# A nanobody against a Lachnospiraceae DNA-binding protein

The site on this DNA-binding protein, from an unclassified Lachnospiraceae bacterium, posed an awkward chemical problem. It mixed hydrophobic side chains with acidic ones and exposed backbone, so a binder had to cover nonpolar surface without leaving polar groups unpaired. Nothing here was measured: every structure and outcome was computed by prediction.

Target sequence, possibly a single domain: MKGNVNNNIKPFEKKQEQKQEIKPRWLRVAAAMEYFGIGRNTLDRIAVECDAKRKVGGKIVLYDIQKLDRYISTM

Starting nanobody: QVQLQESGGGLVQAGGSLRLSCAASERAISDYNVGWFRQGPGKEREFAAAIRSLGGPTYYADSVKGRFTISRDNDKNTVYLQMNSLKPDDTAVYYCAAVPKGKYIGPKRPEAYDYWGQGTQVTVSS

A model of the two together, with the target as the first chain:
């Protein structure tokens, strides 16, 4: 199963040529891997361990960055 | 193999600031998760700060939160540790460390890092 690769950050850029970093709570697999600097198997395992993985519409998998960050920070 | 060289250490008065640099060579630092560790006199090496991707998360030891800021400049192949409000207890040899992205999860354990610099001495006088 393959989710859309669009990074959710892009639609939130706004305001008058100022580049604003939006820190979404949810990212798809490739963006989450890059964000945390971890591999896919690791991401999926810890996302299950801290209840951070969600399927939307039966096809799209999203990762809760807040839960993952908290979980990783204990290590 | 990535090679790391720390610089920016020295003697500073309590309350002062220093910026440490960890310059990488042979490989692009953007391929690595990076941390800073320190070892004070008679103490074990301890975690200070870690950074993932540019724009990604950073992690700090409780003892340095709010005073230290880790950052990276991938164009200069360098990671920085900005140390403000320094205290005598911050006196230590500071080491930067790196591990290829994807290899380990934990940011805070020395065992999670494969490559280490030689260290730079920071001494904070009262």
């Amino acid at each position: 199963m393959k989710g859309n690769v669009n990074n959710n950050i892009k639609p939130f850029e706004k305001k008058q040529e100022q580049k604003q970093e939006i820190k979404p709570r949810w990212l798809r697999v490739a963006a989450a891997m890059e964000y945390f600097g971890i591999g896919r198997n690791t991401l999926d395992r810890i996302a299950v361990e801290c209840d951070a993985k969600r399927k939307v519409g039966g096809k799209i998998v999203l990762y809760d960055i807040q839960k993952l960050d908290r979980y990783i920070s204990t290590m | 193999q990535v090679q790391l060289q720390e610089s920016g250490g020295g003697l500073v008065q309590a309350g002062g600031s220093l910026r440490l640099s960890c310059a990488a060579s042979e490989r692009a630092i953007s391929d690595y998760n990076v941390g800073w560790f320190r070892q004070g006199p008679g103490k074990e090496r301890e975690f200070a700060a870690a950074i993932r991707s540019l724009g990604g998360p950073t992690y700090y030891a409780d003892s340095v939160k709010g005073r230290f800021t880790i950052s990276r400049d991938n164009d200069k192949n360098t990671v920085y540790l900005q140390m403000n409000s320094l205290k005598p207890d911050d006196t230590a040899v500071y080491y930067c460390a790196a591990v290829p992205k994807g290899k380990y999860i934990g940011p805070k354990r020395p065992e999670a890092y494969d490559y280490w610099g030689q260290g730079t001495q920071v001494t904070v006088s009262s």

Numbering is sequential along each chain, with no antibody scheme. Each design made one substitution in the running best, initially the starting nanobody.

## CDR2 and the target's helices

Arginine in place of Pro57 greatly reduced predicted binding. The proline had rested against the target's Tyr35 and Phe36, whereas the variant had no reliable docked position. A compact, rigid ring probably suited that aromatic patch better than a long, charged chain.

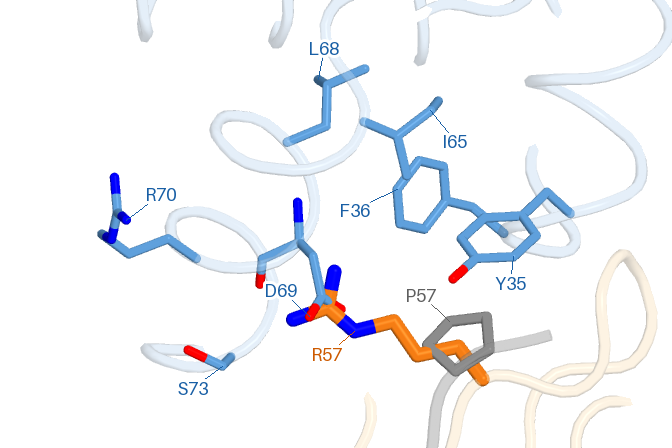
Arginine in place of Pro57, overlaid on the earlier pose near target Tyr35 and Phe36, with the old side chain gray, the new one orange and target residues blue. Only one of the repeated predictions is pictured each time, with dashes for its possible hydrogen bonds; a bond that most other predictions lack is treated as absent in the text.

With phenylalanine in place of Ser53, the nanobody was predicted to bind much worse. Serine had sat against the target's Glu34 and hydrogen-bonded to its backbone. The variant could not be placed with confidence, perhaps because a ring needed more room than this close approach allowed.

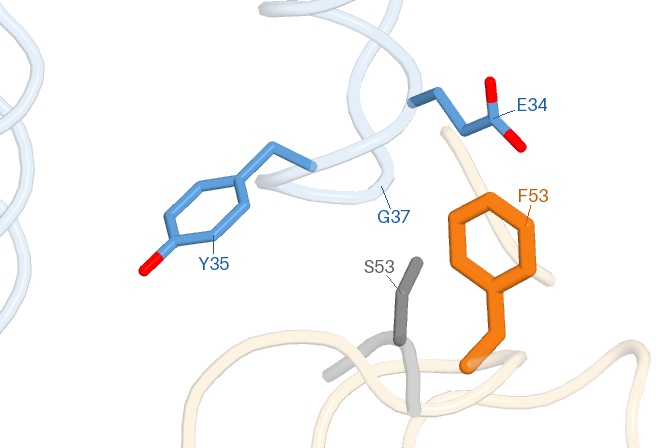
Phenylalanine in place of Ser53, with target Glu34, Tyr35 and Gly37.

Asparagine in place of Gly56 was computed to be strongly unfavorable. Glycine had only grazed the target's Tyr35, so contacts did little to explain why the binding mode became uncertain. The loop may have needed backbone angles that glycine adopts most easily.

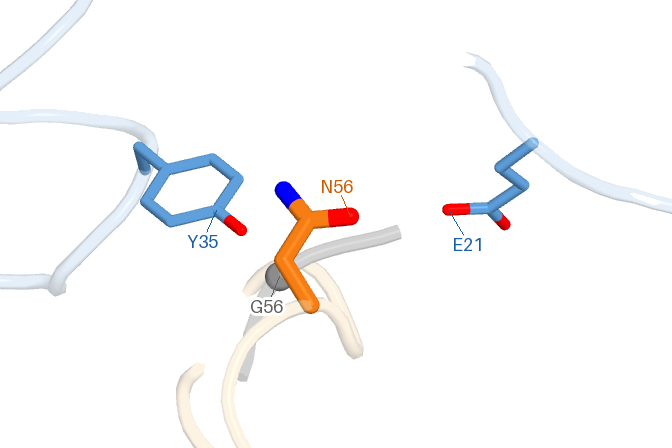
Asparagine in place of Gly56, with target Glu21 and Tyr35.

Tryptophan in place of Tyr59 was expected to hurt badly. Tyrosine had hydrogen-bonded to the target's Asp69 while lying against Ile72 and Ser73. Tryptophan, which yielded no dependable pose, is bulkier and carries its hydrogen-bond donor elsewhere, so it may have been unable to do both jobs.

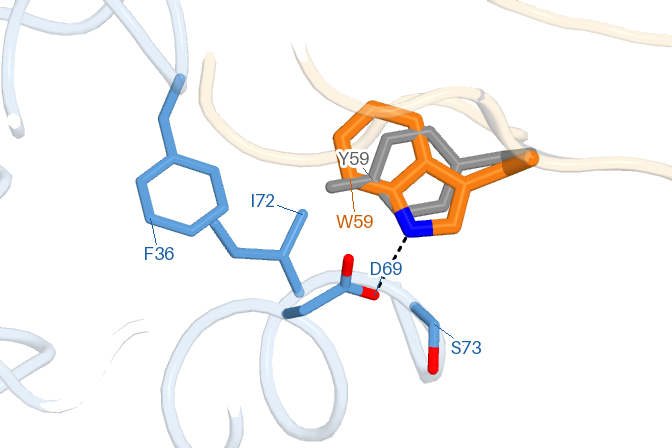
Tryptophan in place of Tyr59, with target Asp69, Ile72 and Ser73.

Predicted binding fell sharply with histidine in place of Arg52. Arginine had lain against the target's Phe36 and formed a hydrogen bond to its backbone. Histidine left the docking unresolved, plausibly because it lacked the reach to do the same.

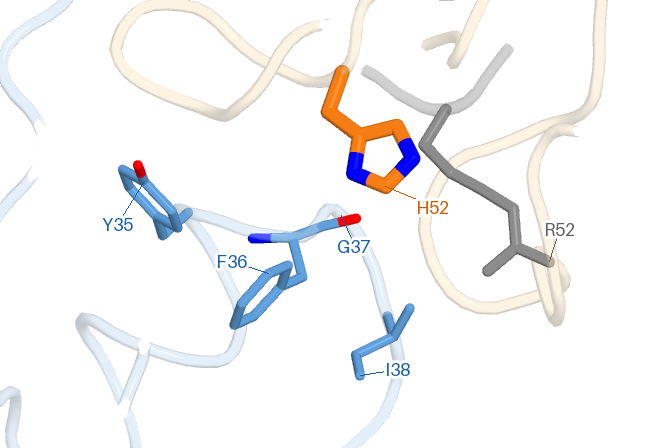
Histidine in place of Arg52, with target Tyr35, Phe36 and Gly37.

## The glycine-containing target loop and the CDR2 face

Serine in place of Gly102, in CDR3, was predicted to bind far worse. Glycine had shared a backbone-to-backbone hydrogen bond with the target's Gly37, and no trustworthy complex emerged for the variant. Serine can make the same backbone bond in principle, so the cause was unclear.

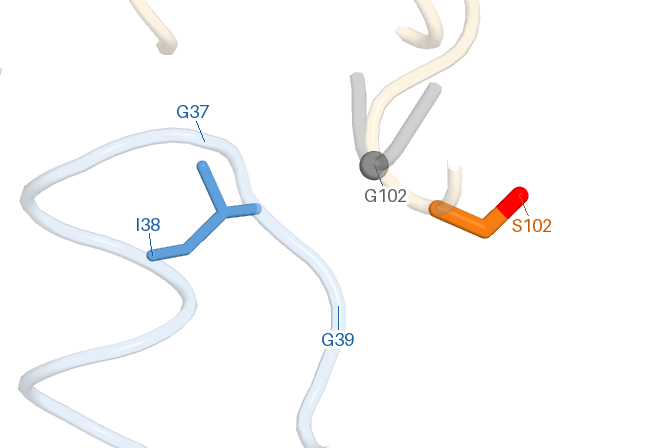
Serine in place of Gly102, with target Gly37, Ile38 and Gly39.

Back in CDR2, histidine in place of Tyr59 greatly reduced predicted binding. Like tryptophan, it gave no settled pose in which the contacts with the target's Asp69, Ile72 and Ser73 could be traced. With both a smaller and a larger ring disfavored, tyrosine's particular length and hydroxyl seemed to matter more than aromaticity alone.

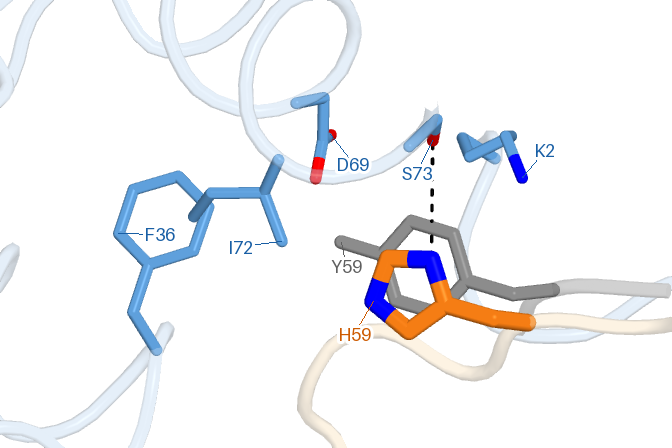
Histidine in place of Tyr59, with target Asp69, Ile72 and Ser73.

Serine in place of Tyr104, in CDR3, improved predicted binding, and this design became the running best. Both residues merely brushed the target's Ile38, so direct contacts did not account for the gain. Removing a large, little-used ring may have let the loop settle more comfortably.

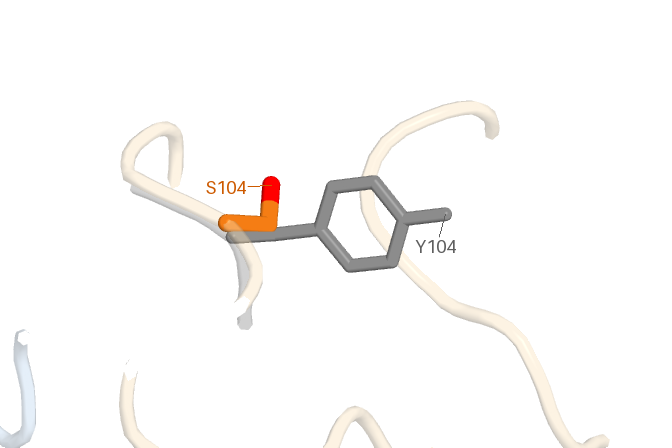
Serine in place of Tyr104, with no target residue close enough to draw.

On that Ser104 background, leucine in place of Pro57 was computed to be highly unfavorable. Leucine could have offered nonpolar surface to the target's Tyr35 and Phe36, as proline had, yet its placement was as uncertain as arginine's. This suggested that proline's shape or backbone restraint counted for more than hydrophobicity.

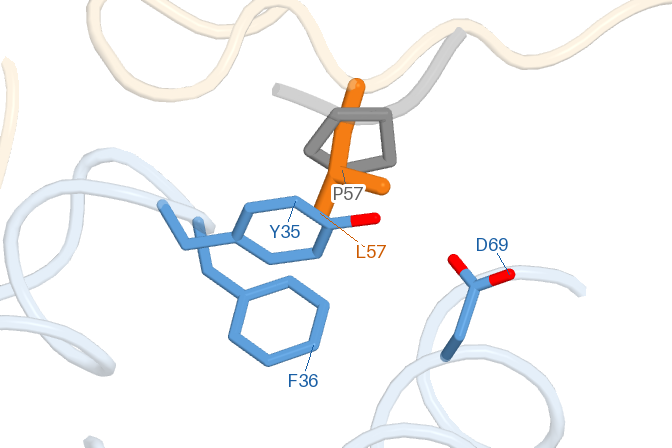
Leucine in place of Pro57, overlaid on the earlier pose near target Tyr35, Phe36 and Asp69.

Arginine in place of Gly102 was predicted to bind better, and it joined Ser104 in the running best. The backbone hydrogen bond to the target's Gly37 disappeared, leaving only a glancing contact with Gly39, so the contacts did not explain the improvement. Glycine was evidently dispensable here. The earlier serine had been tried with Tyr104 still present, so the difference could have reflected the side chain, the background or both.

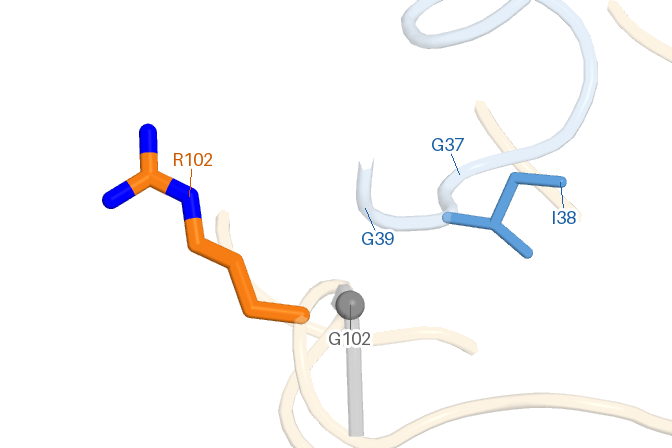
Arginine in place of Gly102, with target Gly37, Ile38 and Gly39.

## The Glu34 and Met75 sides of the site

Glycine in place of Ser53 reduced predicted binding, though less severely than phenylalanine had. The hydrogen bond and close fit with the target's Glu34 gave way to faint contacts along Glu34 to Gly37. Serine's small side chain apparently made a useful contribution.

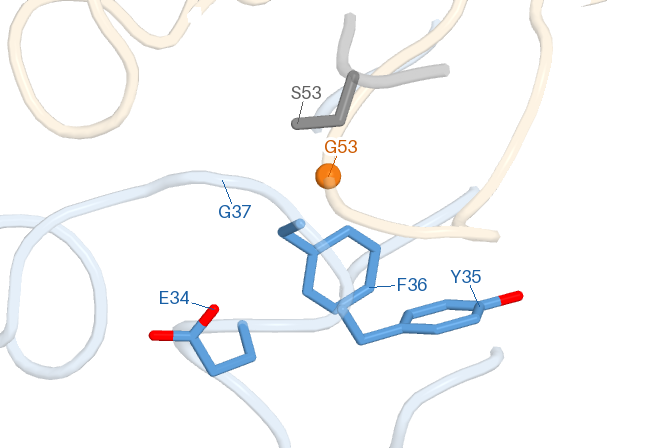
Glycine in place of Ser53, with target Glu34 through Gly37.

Leucine in place of Gly106, in CDR3, was expected to hurt considerably. Leucine pressed against the target's Met75, which glycine had only skimmed. However, the nanobody's Pro107 and Lys108 lost their packing with Met75, and Lys108 also lost its backbone hydrogen bond to it.

Elsewhere, the nanobody's Lys101 gained a salt bridge to Glu34, while Arg102 gained a backbone hydrogen bond to Gly37 and contact with Ile38. These did not compensate, suggesting that leucine had displaced a more valuable grip on the target's terminal residue.

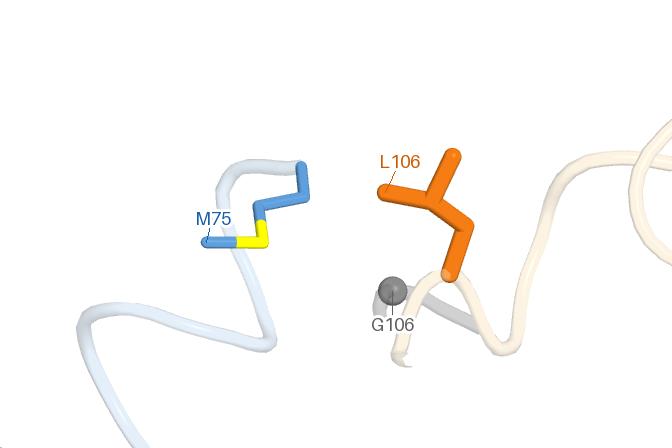
Leucine in place of Gly106, with target Met75.

With serine in place of Arg52, predicted binding was greatly reduced. As with histidine, no credible pose remained to replace arginine's hydrogen bond and packing at the target's Phe36. Both results fitted a need for a long side chain with a donor at its tip.

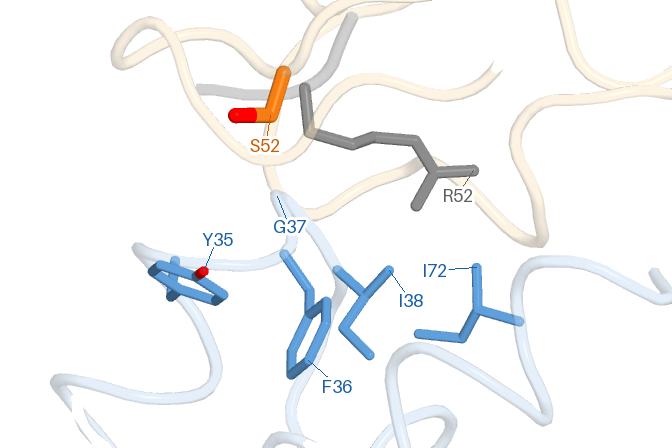
Serine in place of Arg52, with target Phe36, Gly37 and Ile38.

Phenylalanine in place of Pro107 was predicted to bind much worse. Proline had nestled against the target's Ile72 and Met75. Phenylalanine lay against Ile72 and Ser73 and made a backbone hydrogen bond with Met75, but the nanobody's Tyr59 lost contact with Ile72, and Lys108 no longer rested against Ser73. The larger ring probably crowded its own neighbors off the helix.

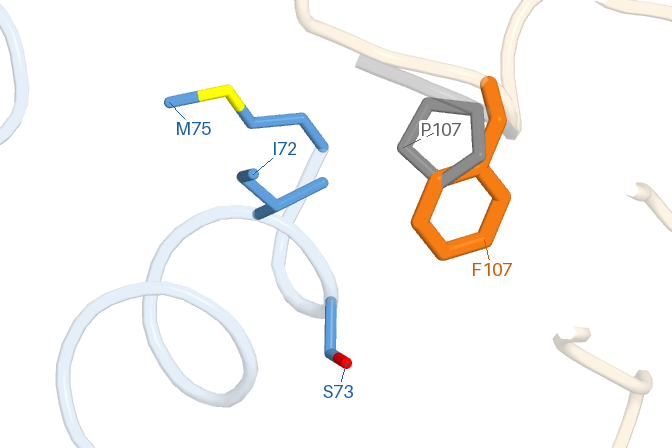
Phenylalanine in place of Pro107, with target Ile72, Ser73 and Met75.

Proline in place of Gly55, in CDR2, was computed to be very unfavorable. Glycine's light contact with the target's Tyr35 vanished, and proline made no consistent contact of its own. The nanobody's Lys101 and Arg102 gained the same interactions with Glu34, Gly37 and Ile38 seen with Leu106, again without net benefit. The contacts left the loss largely unexplained, though proline may have distorted the turn.

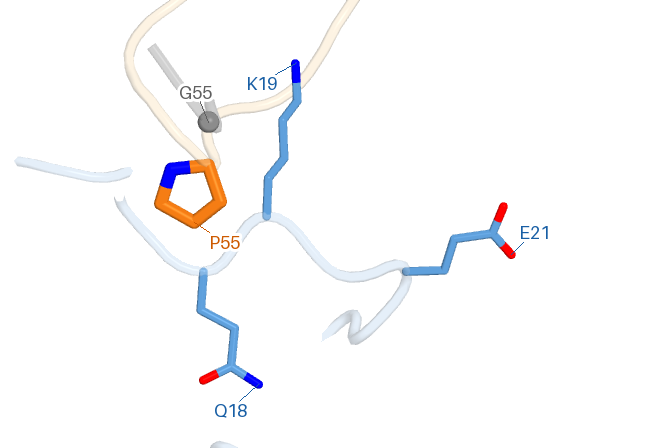
Proline in place of Gly55, with target Gln18, Lys19 and Glu21.

Histidine in place of Ser53 cut predicted binding sharply. It kept a hydrogen bond to the backbone of the target's Glu34 but lost serine's close packing there. Taken with phenylalanine and glycine, this suggested that the position needed the right size as well as a hydrogen bond.

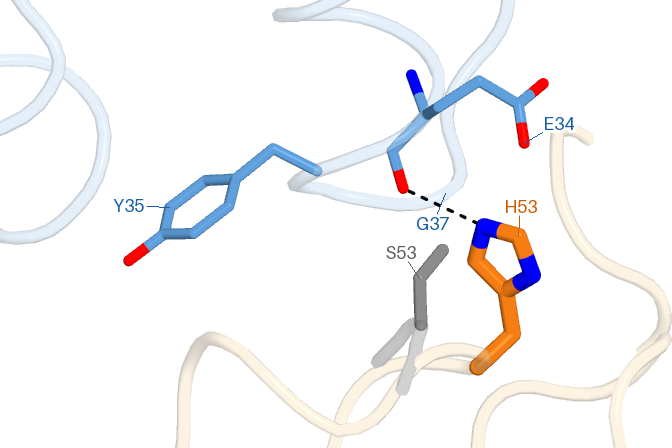
Histidine in place of Ser53, with target Glu34, Tyr35 and Gly37.

## The whole interface

The best design overall carried serine in place of Tyr104 and arginine in place of Gly102. It was predicted to bind better than the starting nanobody, with moderate confidence in the modelled interface.

Final nanobody: QVQLQESGGGLVQAGGSLRLSCAASERAISDYNVGWFRQGPGKEREFAAAIRSLGGPTYYADSVKGRFTISRDNDKNTVYLQMNSLKPDDTAVYYCAAVPKRKSIGPKRPEAYDYWGQGTQVTVSS

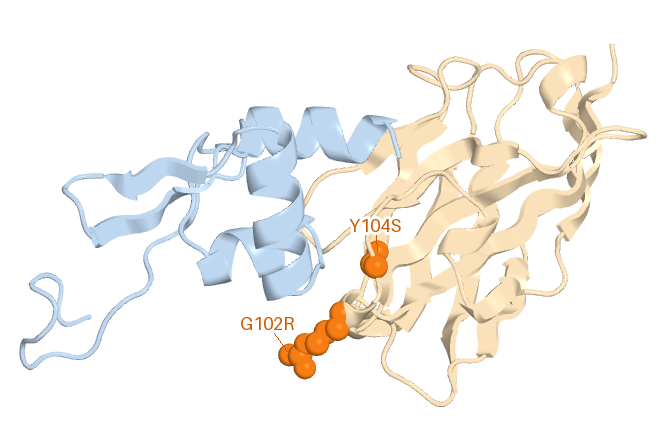
The final complex, with the target pale blue, the nanobody pale orange and the substituted side chains as orange spheres.

The predictions favored a CDR2 closely matched to the target's helices: long, hydrogen-bonding Arg52 at Phe36, small polar Ser53 at Glu34, compact Pro57 against Tyr35 and Phe36, and Tyr59 bridging Asp69, Ile72 and Ser73. In CDR3, they favored compact Pro107 against the target's Ile72 and Met75, with room for Lys108 to hold Ser73 and Met75. The nanobody's Asn33 and Lys101 at Gly37, and Ile105 at Thr42 and Met75, completed the interface but were never varied.

The predicted gains came at the edge of CDR3, from a small polar residue at 104 and then arginine at 102. The predictions argued against replacing the nanobody's glycines at 55, 56 and 106, putting rings at 53, or adding bulk that won new contacts by displacing neighbors from the target's C-terminal end.